# A nanobody against a DUF1653 domain-containing protein from Luteolibacter luteus

Target sequence: MADLRGAIRHYRVIRFTYEGRKYEAEPHELGRNPVTGTYEVRTWVRKGPDDDLPGWKTFHYWKMRALDVMPDRFLPRVAKPQTLEFAG

Starting nanobody, numbered sequentially along the chain, as is the target: QVQLVESGGGLVQAGGSLRLSCAASGFTNPPKLMWWYRQAPGKEREWVAAIDFINGVTWYADSVKGRFTISRDNAKNTVYLQMNSLKPEDTAVYYCNVDEKVSFPYSNDYWGQGTQVTVSA

All structures and outcomes described here are computed predictions, and none comes from an experiment.

## CDR3 and the neighboring loops

Q: With the starting nanobody as the reference, what follows from two CDR3 swaps, Asn97 to Asp and Phe104 to Asn?

A: The mutant ranks worse and has no reliable pose. Binder Asn97 makes no lasting contact, but Phe104 lies against target Glu29, Leu30, Gly31, Glu40 and Arg42. A small amide probably cannot cover that surface, though the new charge at 97 may also contribute.

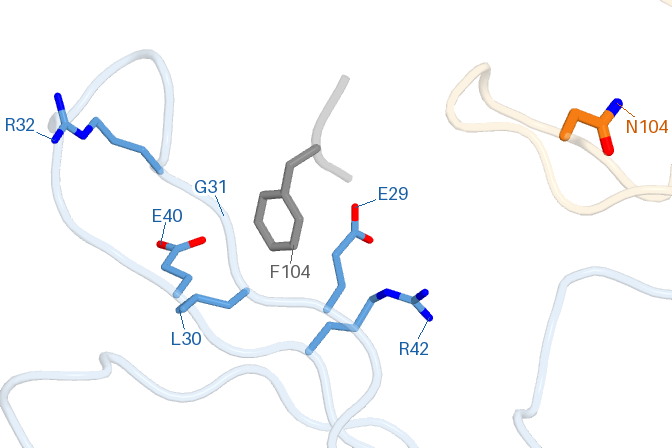
Phe104 to Asn, laid onto the earlier pose near target Glu29, Leu30, Gly31, Glu40 and Arg42, with the old side chain gray, the new one orange and target residues blue. Each close-up shows one of several predicted models, with close polar atoms joined by dashes; some don't hold up in repeat predictions, and the text doesn't count them.

Q: How does Trp35 to Glu in CDR1 fare alongside Asp99 to Leu in CDR3?

A: It scores below the reference, again without a dependable pose. Binder Trp35 rests on target Leu75, Pro76 and Val78, while Asp99 only grazes target Lys80. Placing a carboxylate against those nonpolar residues is plausibly costly, but neither swap is tested alone.

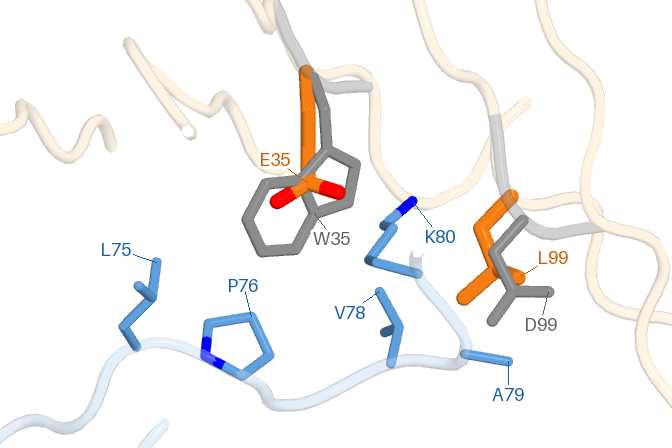
Trp35 to Glu and Asp99 to Leu, laid onto the earlier pose near target Leu75, Pro76, Val78 and Lys80.

Q: What about Asp52 to Asn in CDR2, with Asn97 to Leu, Asp99 to Asn and Pro105 to Met in CDR3?

A: The set is computed to be unfavorable, and its placement is uncertain. Of these binder residues, only Asp52 has a substantial contact, packing and hydrogen bonding with target Tyr11. Disturbing that bond is one possible cause among the four swaps.

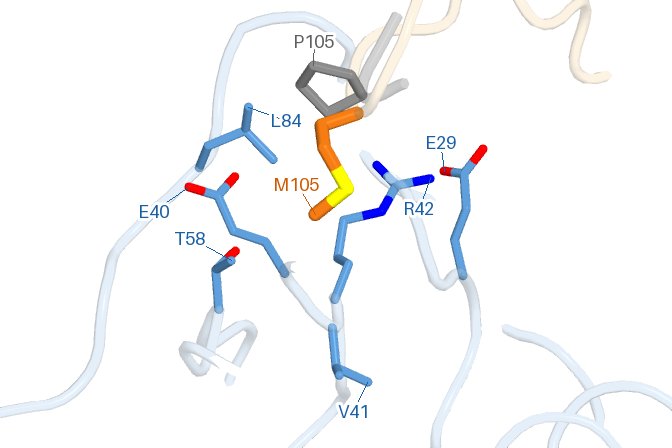
Pro105 to Met, with target Glu29, Glu40, Arg42 and Leu84.

Q: What happens with larger side chains: Leu33 to Phe in CDR1, and Lys101 to Arg, Phe104 to Tyr and Pro105 to Phe in CDR3?

A: This mutant ranks worse, with no trustworthy pose. In the reference, binder Leu33 sits on target Pro76, and Phe104 already covers the target's Glu29 strand, so extra bulk may crowd these sites. Arginine at 101 also keeps the positive charge that lies near target Arg42.

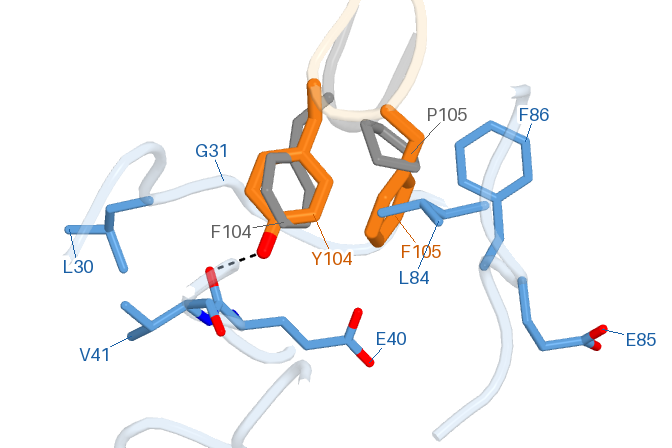
Phe104 to Tyr and Pro105 to Phe, with target Leu30, Gly31, Glu40, Leu84 and Phe86.

## CDR2 and the end of CDR3

Q: What does Val57 to Ile do in CDR2?

A: It ranks better and becomes the reference. Valine packs against target Arg73, whereas isoleucine also reaches target His10 and Tyr11. The extra methyl group apparently fills spare room while preserving the branched, nonpolar shape.

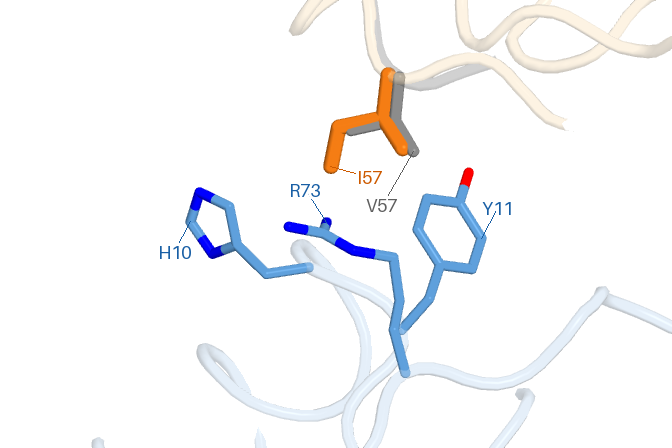
Val57 to Ile, with target His10, Tyr11 and Arg73.

Q: How does Tyr110 to Trp, at the end of CDR3, compare?

A: It scores about level with the reference and is not kept. Neither ring holds a contact with the target, so the larger surface seems to go unused. Elsewhere, binder Leu33 loses its packing on target Tyr11.

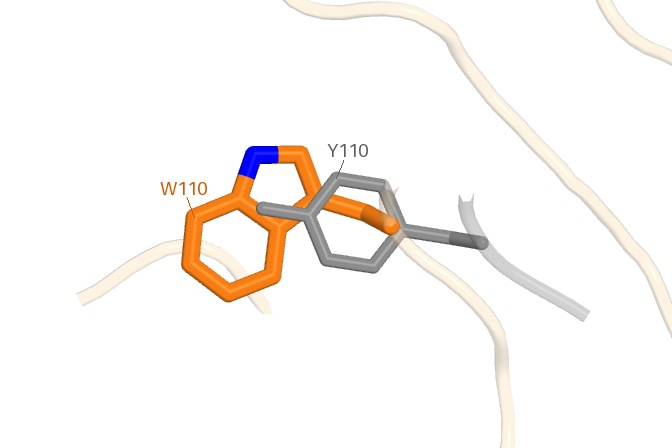
Tyr110 to Trp, with no target residue near enough to draw.

Q: What comes of Ile54 to Asp in CDR2 together with Asp109 to Thr in CDR3?

A: The pair scores above the reference and is carried forward. The contacts do little to explain why. Binder position 54 has no stable partner before or after, Thr109 only brushes target Val78, and binder Trp35 loses contact with target Leu75.

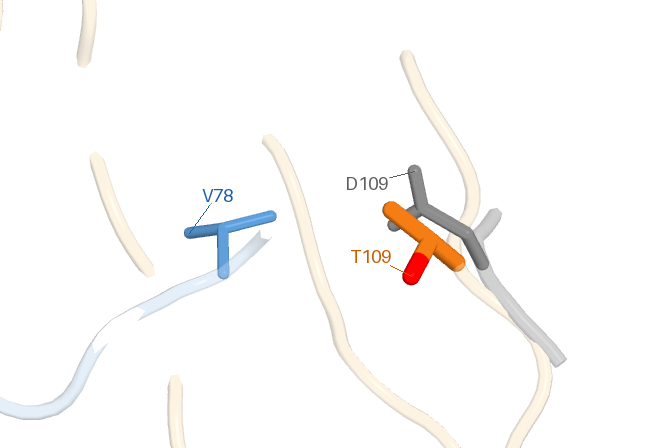
Asp109 to Thr, with target Val78.

## Around target Tyr11 and Pro76

Q: How do two CDR1 swaps, Leu33 to Met and Trp35 to Phe, fare?

A: Together they are computed to be unfavorable. Methionine retains leucine's contacts with target Tyr11 and Pro76. Phenylalanine still meets target Val78, but gives up tryptophan's packing on Pro76 and, lacking the indole NH, its hydrogen bond to that residue's backbone. These losses may contribute.

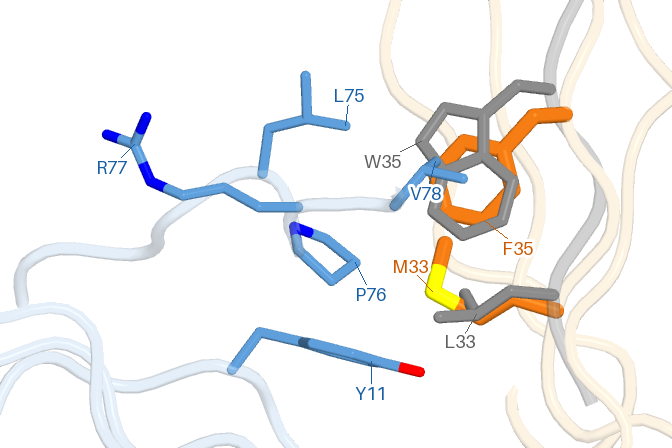
Trp35 to Phe and Leu33 to Met, with target Tyr11, Leu75, Pro76 and Val78.

Q: And Leu33 to Met alone?

A: It also ranks worse, so the previous result need not come from position 35. Methionine again meets target Tyr11 and Pro76, and binder Lys101 even gains a salt bridge to target Glu29. The contacts leave the decline unexplained, although a longer, more flexible chain may fit less snugly.

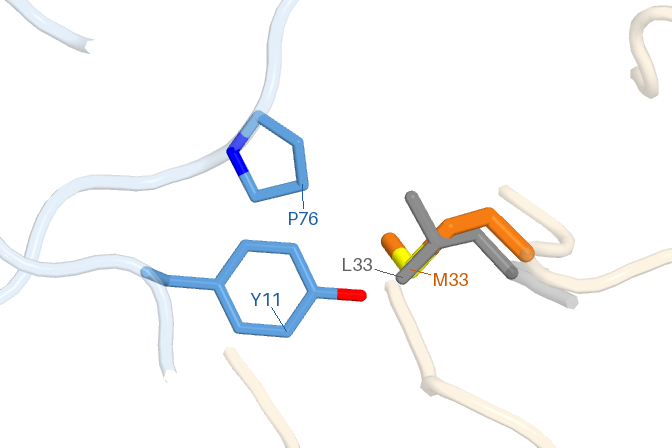
Leu33 to Met, with target Tyr11 and Pro76.

Q: What is the effect of Trp59 to Tyr in CDR2 with Pro105 to Phe in CDR3?

A: The mutant scores far below the reference and cannot be placed with confidence. Binder Trp59 spans target Tyr11, Arg73, Leu75 and Pro76 and hydrogen bonds to the backbone of Phe74, an arrangement tyrosine is unlikely to reproduce. Binder Pro105 packs on target Leu84 and bonds through its backbone to Arg42, so either swap could be responsible.

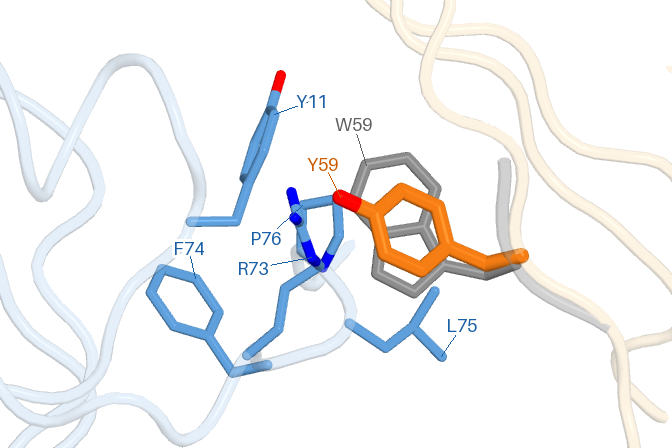
Trp59 to Tyr, laid onto the earlier pose near target Tyr11, Arg73, Phe74, Leu75 and Pro76.

Q: What if two charges are removed, by Lys32 to Ile in CDR1 and Asp99 to Gln in CDR3?

A: The ranking is essentially unchanged, and the reference stays. Either residue at 32 only skims target Tyr11. Glutamine trades aspartate's salt bridge with target Lys80 for glancing contacts with Arg77 and Ala79. The pose shifts, binder Phe104 and Pro105 leave target Leu84, and Pro105 loses its bond to Arg42. These interactions therefore look dispensable.

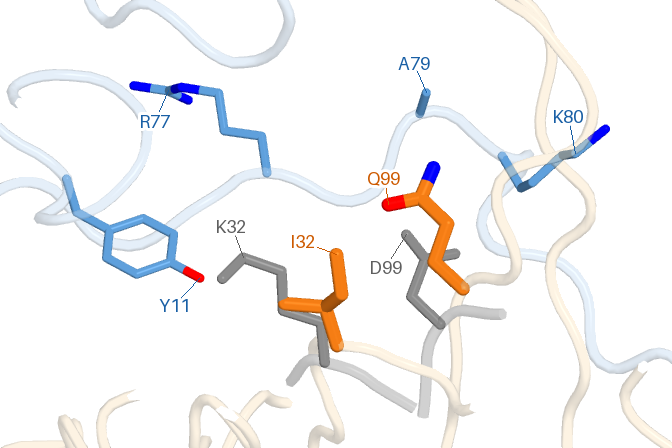
Asp99 to Gln and Lys32 to Ile, with target Tyr11, Arg77, Ala79 and Lys80.

## The loops facing target Arg9 and Glu29

Q: How does Asn55 to Leu in CDR2 fare with Asp99 to Asn, Pro105 to Leu and Ser107 to His in CDR3?

A: This mutant ranks better and is the new reference. Binder Leu55 replaces a hydrogen bond to the backbone of target Arg9 with packing on Arg9 and His10, and neighboring Asp54 gains a salt bridge to Arg9.

In CDR3, Leu105 packs on target Arg42 instead of Leu84. Unlike proline it has a backbone NH, and its backbone now bonds to target Glu29 instead of Arg42. Binder His107 packs and hydrogen bonds with Glu29, which also forms a salt bridge with binder Lys101. The cost is the bridge from position 99 to target Lys80 and the contact of binder Phe104 with Leu84. Closer engagement of Arg9 and Glu29 plausibly outweighs this, but no single swap can take the credit.

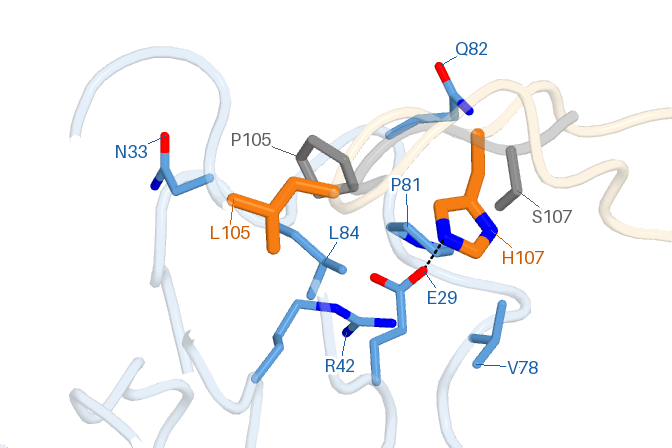
Pro105 to Leu and Ser107 to His, with target Glu29, Arg42, Val78 and Leu84.

Q: What about Ser103 to Ala and Tyr106 to Pro in CDR3?

A: They score below the reference. Position 103 only grazes target Glu29 and position 106 has no regular partner, before or after, yet the pose moves. Binder Phe104 gains target Leu84 but loses Leu30, Lys101 loses its bridge to Glu29, and Trp59 leaves Arg73. Proline's restricted backbone may reshape the loop, though the serine hydroxyl could matter too.

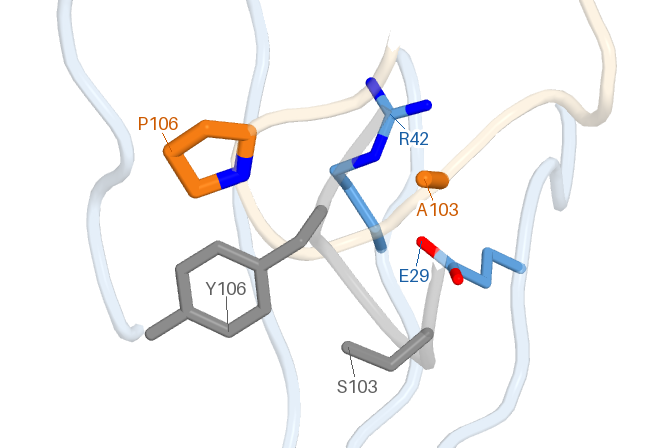
Ser103 to Ala and Tyr106 to Pro, with the old binder laid onto the new pose near target Glu29 and Arg42.

Q: What does Asp52 to Ile do in CDR2?

A: This single swap is computed to be strongly unfavorable. Isoleucine still packs on target Tyr11 but cannot hydrogen bond to it. Binder Asp54 and Leu55 also lose their hold on target Arg9, and Ile57 loses Tyr11. The aspartate seems both to anchor the tyrosine and to position the rest of CDR2.

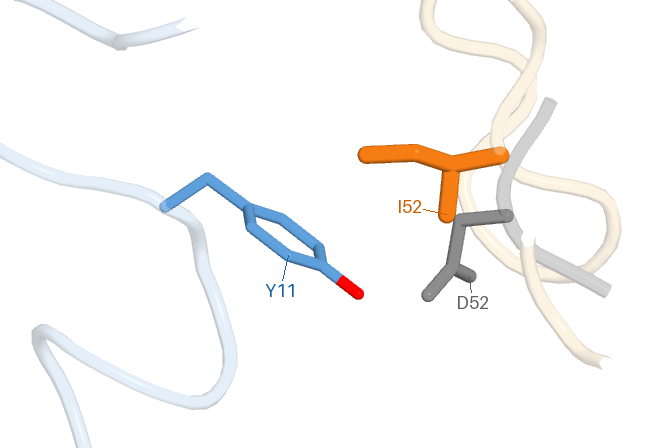
Asp52 to Ile, with target Tyr11.

Q: What follows from Lys32 to Tyr in CDR1, Asp54 to Gly and Leu55 to Gly in CDR2, and Leu105 to Phe in CDR3?

A: The mutant ranks far worse, in a shifted pose. Binder Tyr32 loses lysine's hydrogen bond to target Tyr11. The glycines give up the salt bridge to target Arg9 and the packing on Arg9 and His10. Phe105 merely brushes target Glu29 and Glu40, without leucine's backbone bond to Glu29 or packing on Arg42. With losses in every loop, the cause cannot be narrowed down.

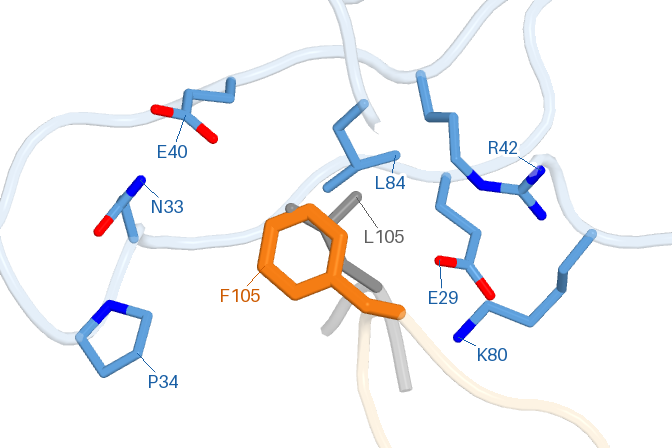
Leu105 to Phe, with target Glu29, Asn33, Glu40 and Arg42.

## CDR1 and the target's C-terminal stretch

Q: How does Trp35 to Val in CDR1 compare when paired with Thr109 to Met in CDR3?

A: The pair is computed to be roughly neutral and is not adopted. Valine loses tryptophan's packing on target Leu75 and Pro76, while binder Leu33 leaves target Tyr11 and Trp59 leaves Arg73. Methionine packs on target Val78, where threonine only skims Ala79 and Pro81. That gain may offset the losses, and in this combination Trp35 is replaceable.

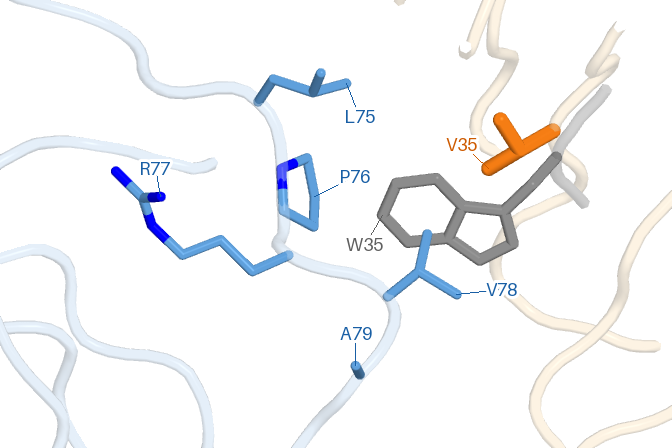
Trp35 to Val, with target Leu75, Pro76, Arg77 and Val78.

Q: What happens with just Leu55 to Gly in CDR2 and Leu105 to Phe in CDR3?

A: The mutant scores far below the reference, even with binder Lys32 and Asp54 intact. Glycine abandons target Arg9 and His10. Phenylalanine packs on target Asn33 and Phe86 in place of leucine's contacts with Glu29 and Arg42, and binder Trp59 loses target Arg73. The new packing apparently fails to compensate, though each swap's share is unknown.

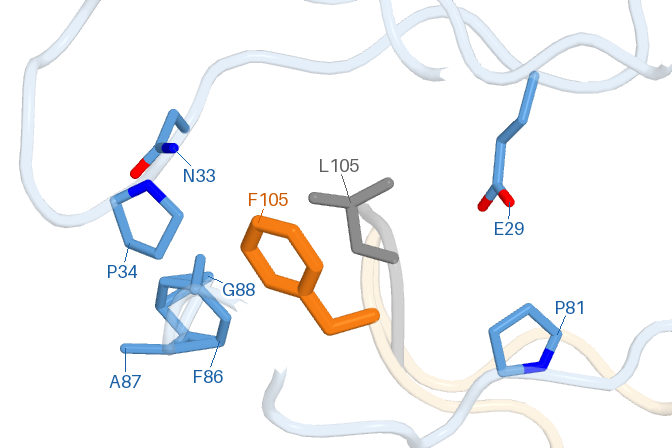
Leu105 to Phe, with target Glu29, Asn33, Phe86 and Ala87.

Q: What comes of Leu33 to Asn in CDR1 with Tyr110 to Trp in CDR3?

A: The pair ranks better and becomes the reference. Asparagine keeps the contact with target Pro76 and hydrogen bonds to Tyr11, where leucine only packs. Binder Trp110 now lies on target Phe86 and Ala87, which tyrosine does not reach. The same swap at 110 is neutral in the earlier design, so either Asn33 supplies the gain or the intervening changes let tryptophan contribute.

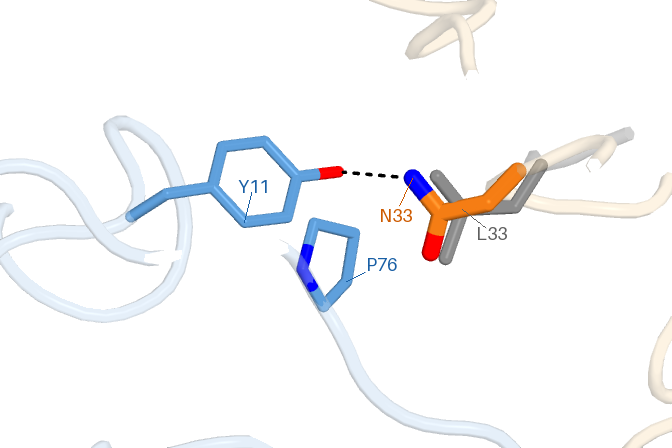
Leu33 to Asn, with target Tyr11 and Pro76.

## The resulting design

This last reference is the best overall. It ranks far better than the start, with moderate confidence in its predicted interface. It carries Leu33 to Asn, Ile54 to Asp, Asn55 to Leu, Val57 to Ile, Asp99 to Asn, Pro105 to Leu, Ser107 to His, Asp109 to Thr and Tyr110 to Trp.

Final sequence: QVQLVESGGGLVQAGGSLRLSCAASGFTNPPKNMWWYRQAPGKEREWVAAIDFDLGITWYADSVKGRFTISRDNAKNTVYLQMNSLKPEDTAVYYCNVNEKVSFLYHNTWWGQGTQVTVSA

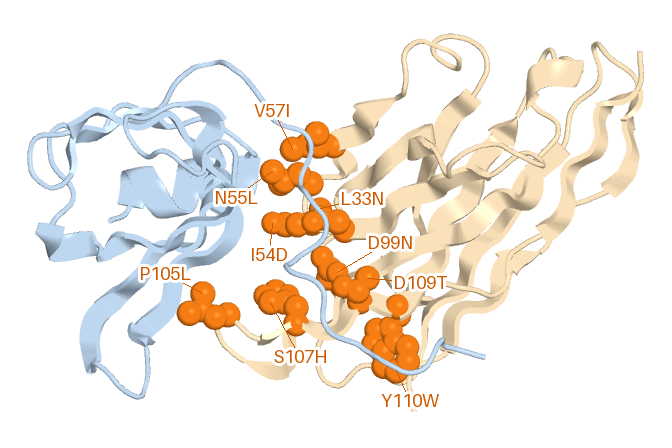
The whole final complex, with the target pale blue, the binder pale orange and side chains that differ from the start as orange spheres.

## What this target wants from a binder

Around target Tyr11, the predictions favor hydrogen-bonding side chains bordered by nonpolar ones. Binder Asp52 and Ile57 have the clearest support, each from a single swap, and Asn33 adds another hydrogen bond. Next to them, acidic Asp54 and aliphatic Leu55 suit the charged tip and hydrocarbon stem of target Arg9.

Along target Arg73 to Val78, the favored design presents broad aromatic surfaces: binder Trp59, framework Trp47 and the more negotiable Trp35. At the target's Glu29 strand, it pairs the acid with binder Lys101 and His107, while Phe104 covers the strand and Leu105 rests on target Arg42. Binder Trp110 extends the interface to target Phe86 and Ala87, although its own benefit is unproven.

The predictions argue most directly against isoleucine at binder position 52 and methionine at 33. They also disfavor, though only in combinations, glycine at 55, phenylalanine at 105, proline at 106, glutamate at 35 and replacements for Trp59 or Phe104.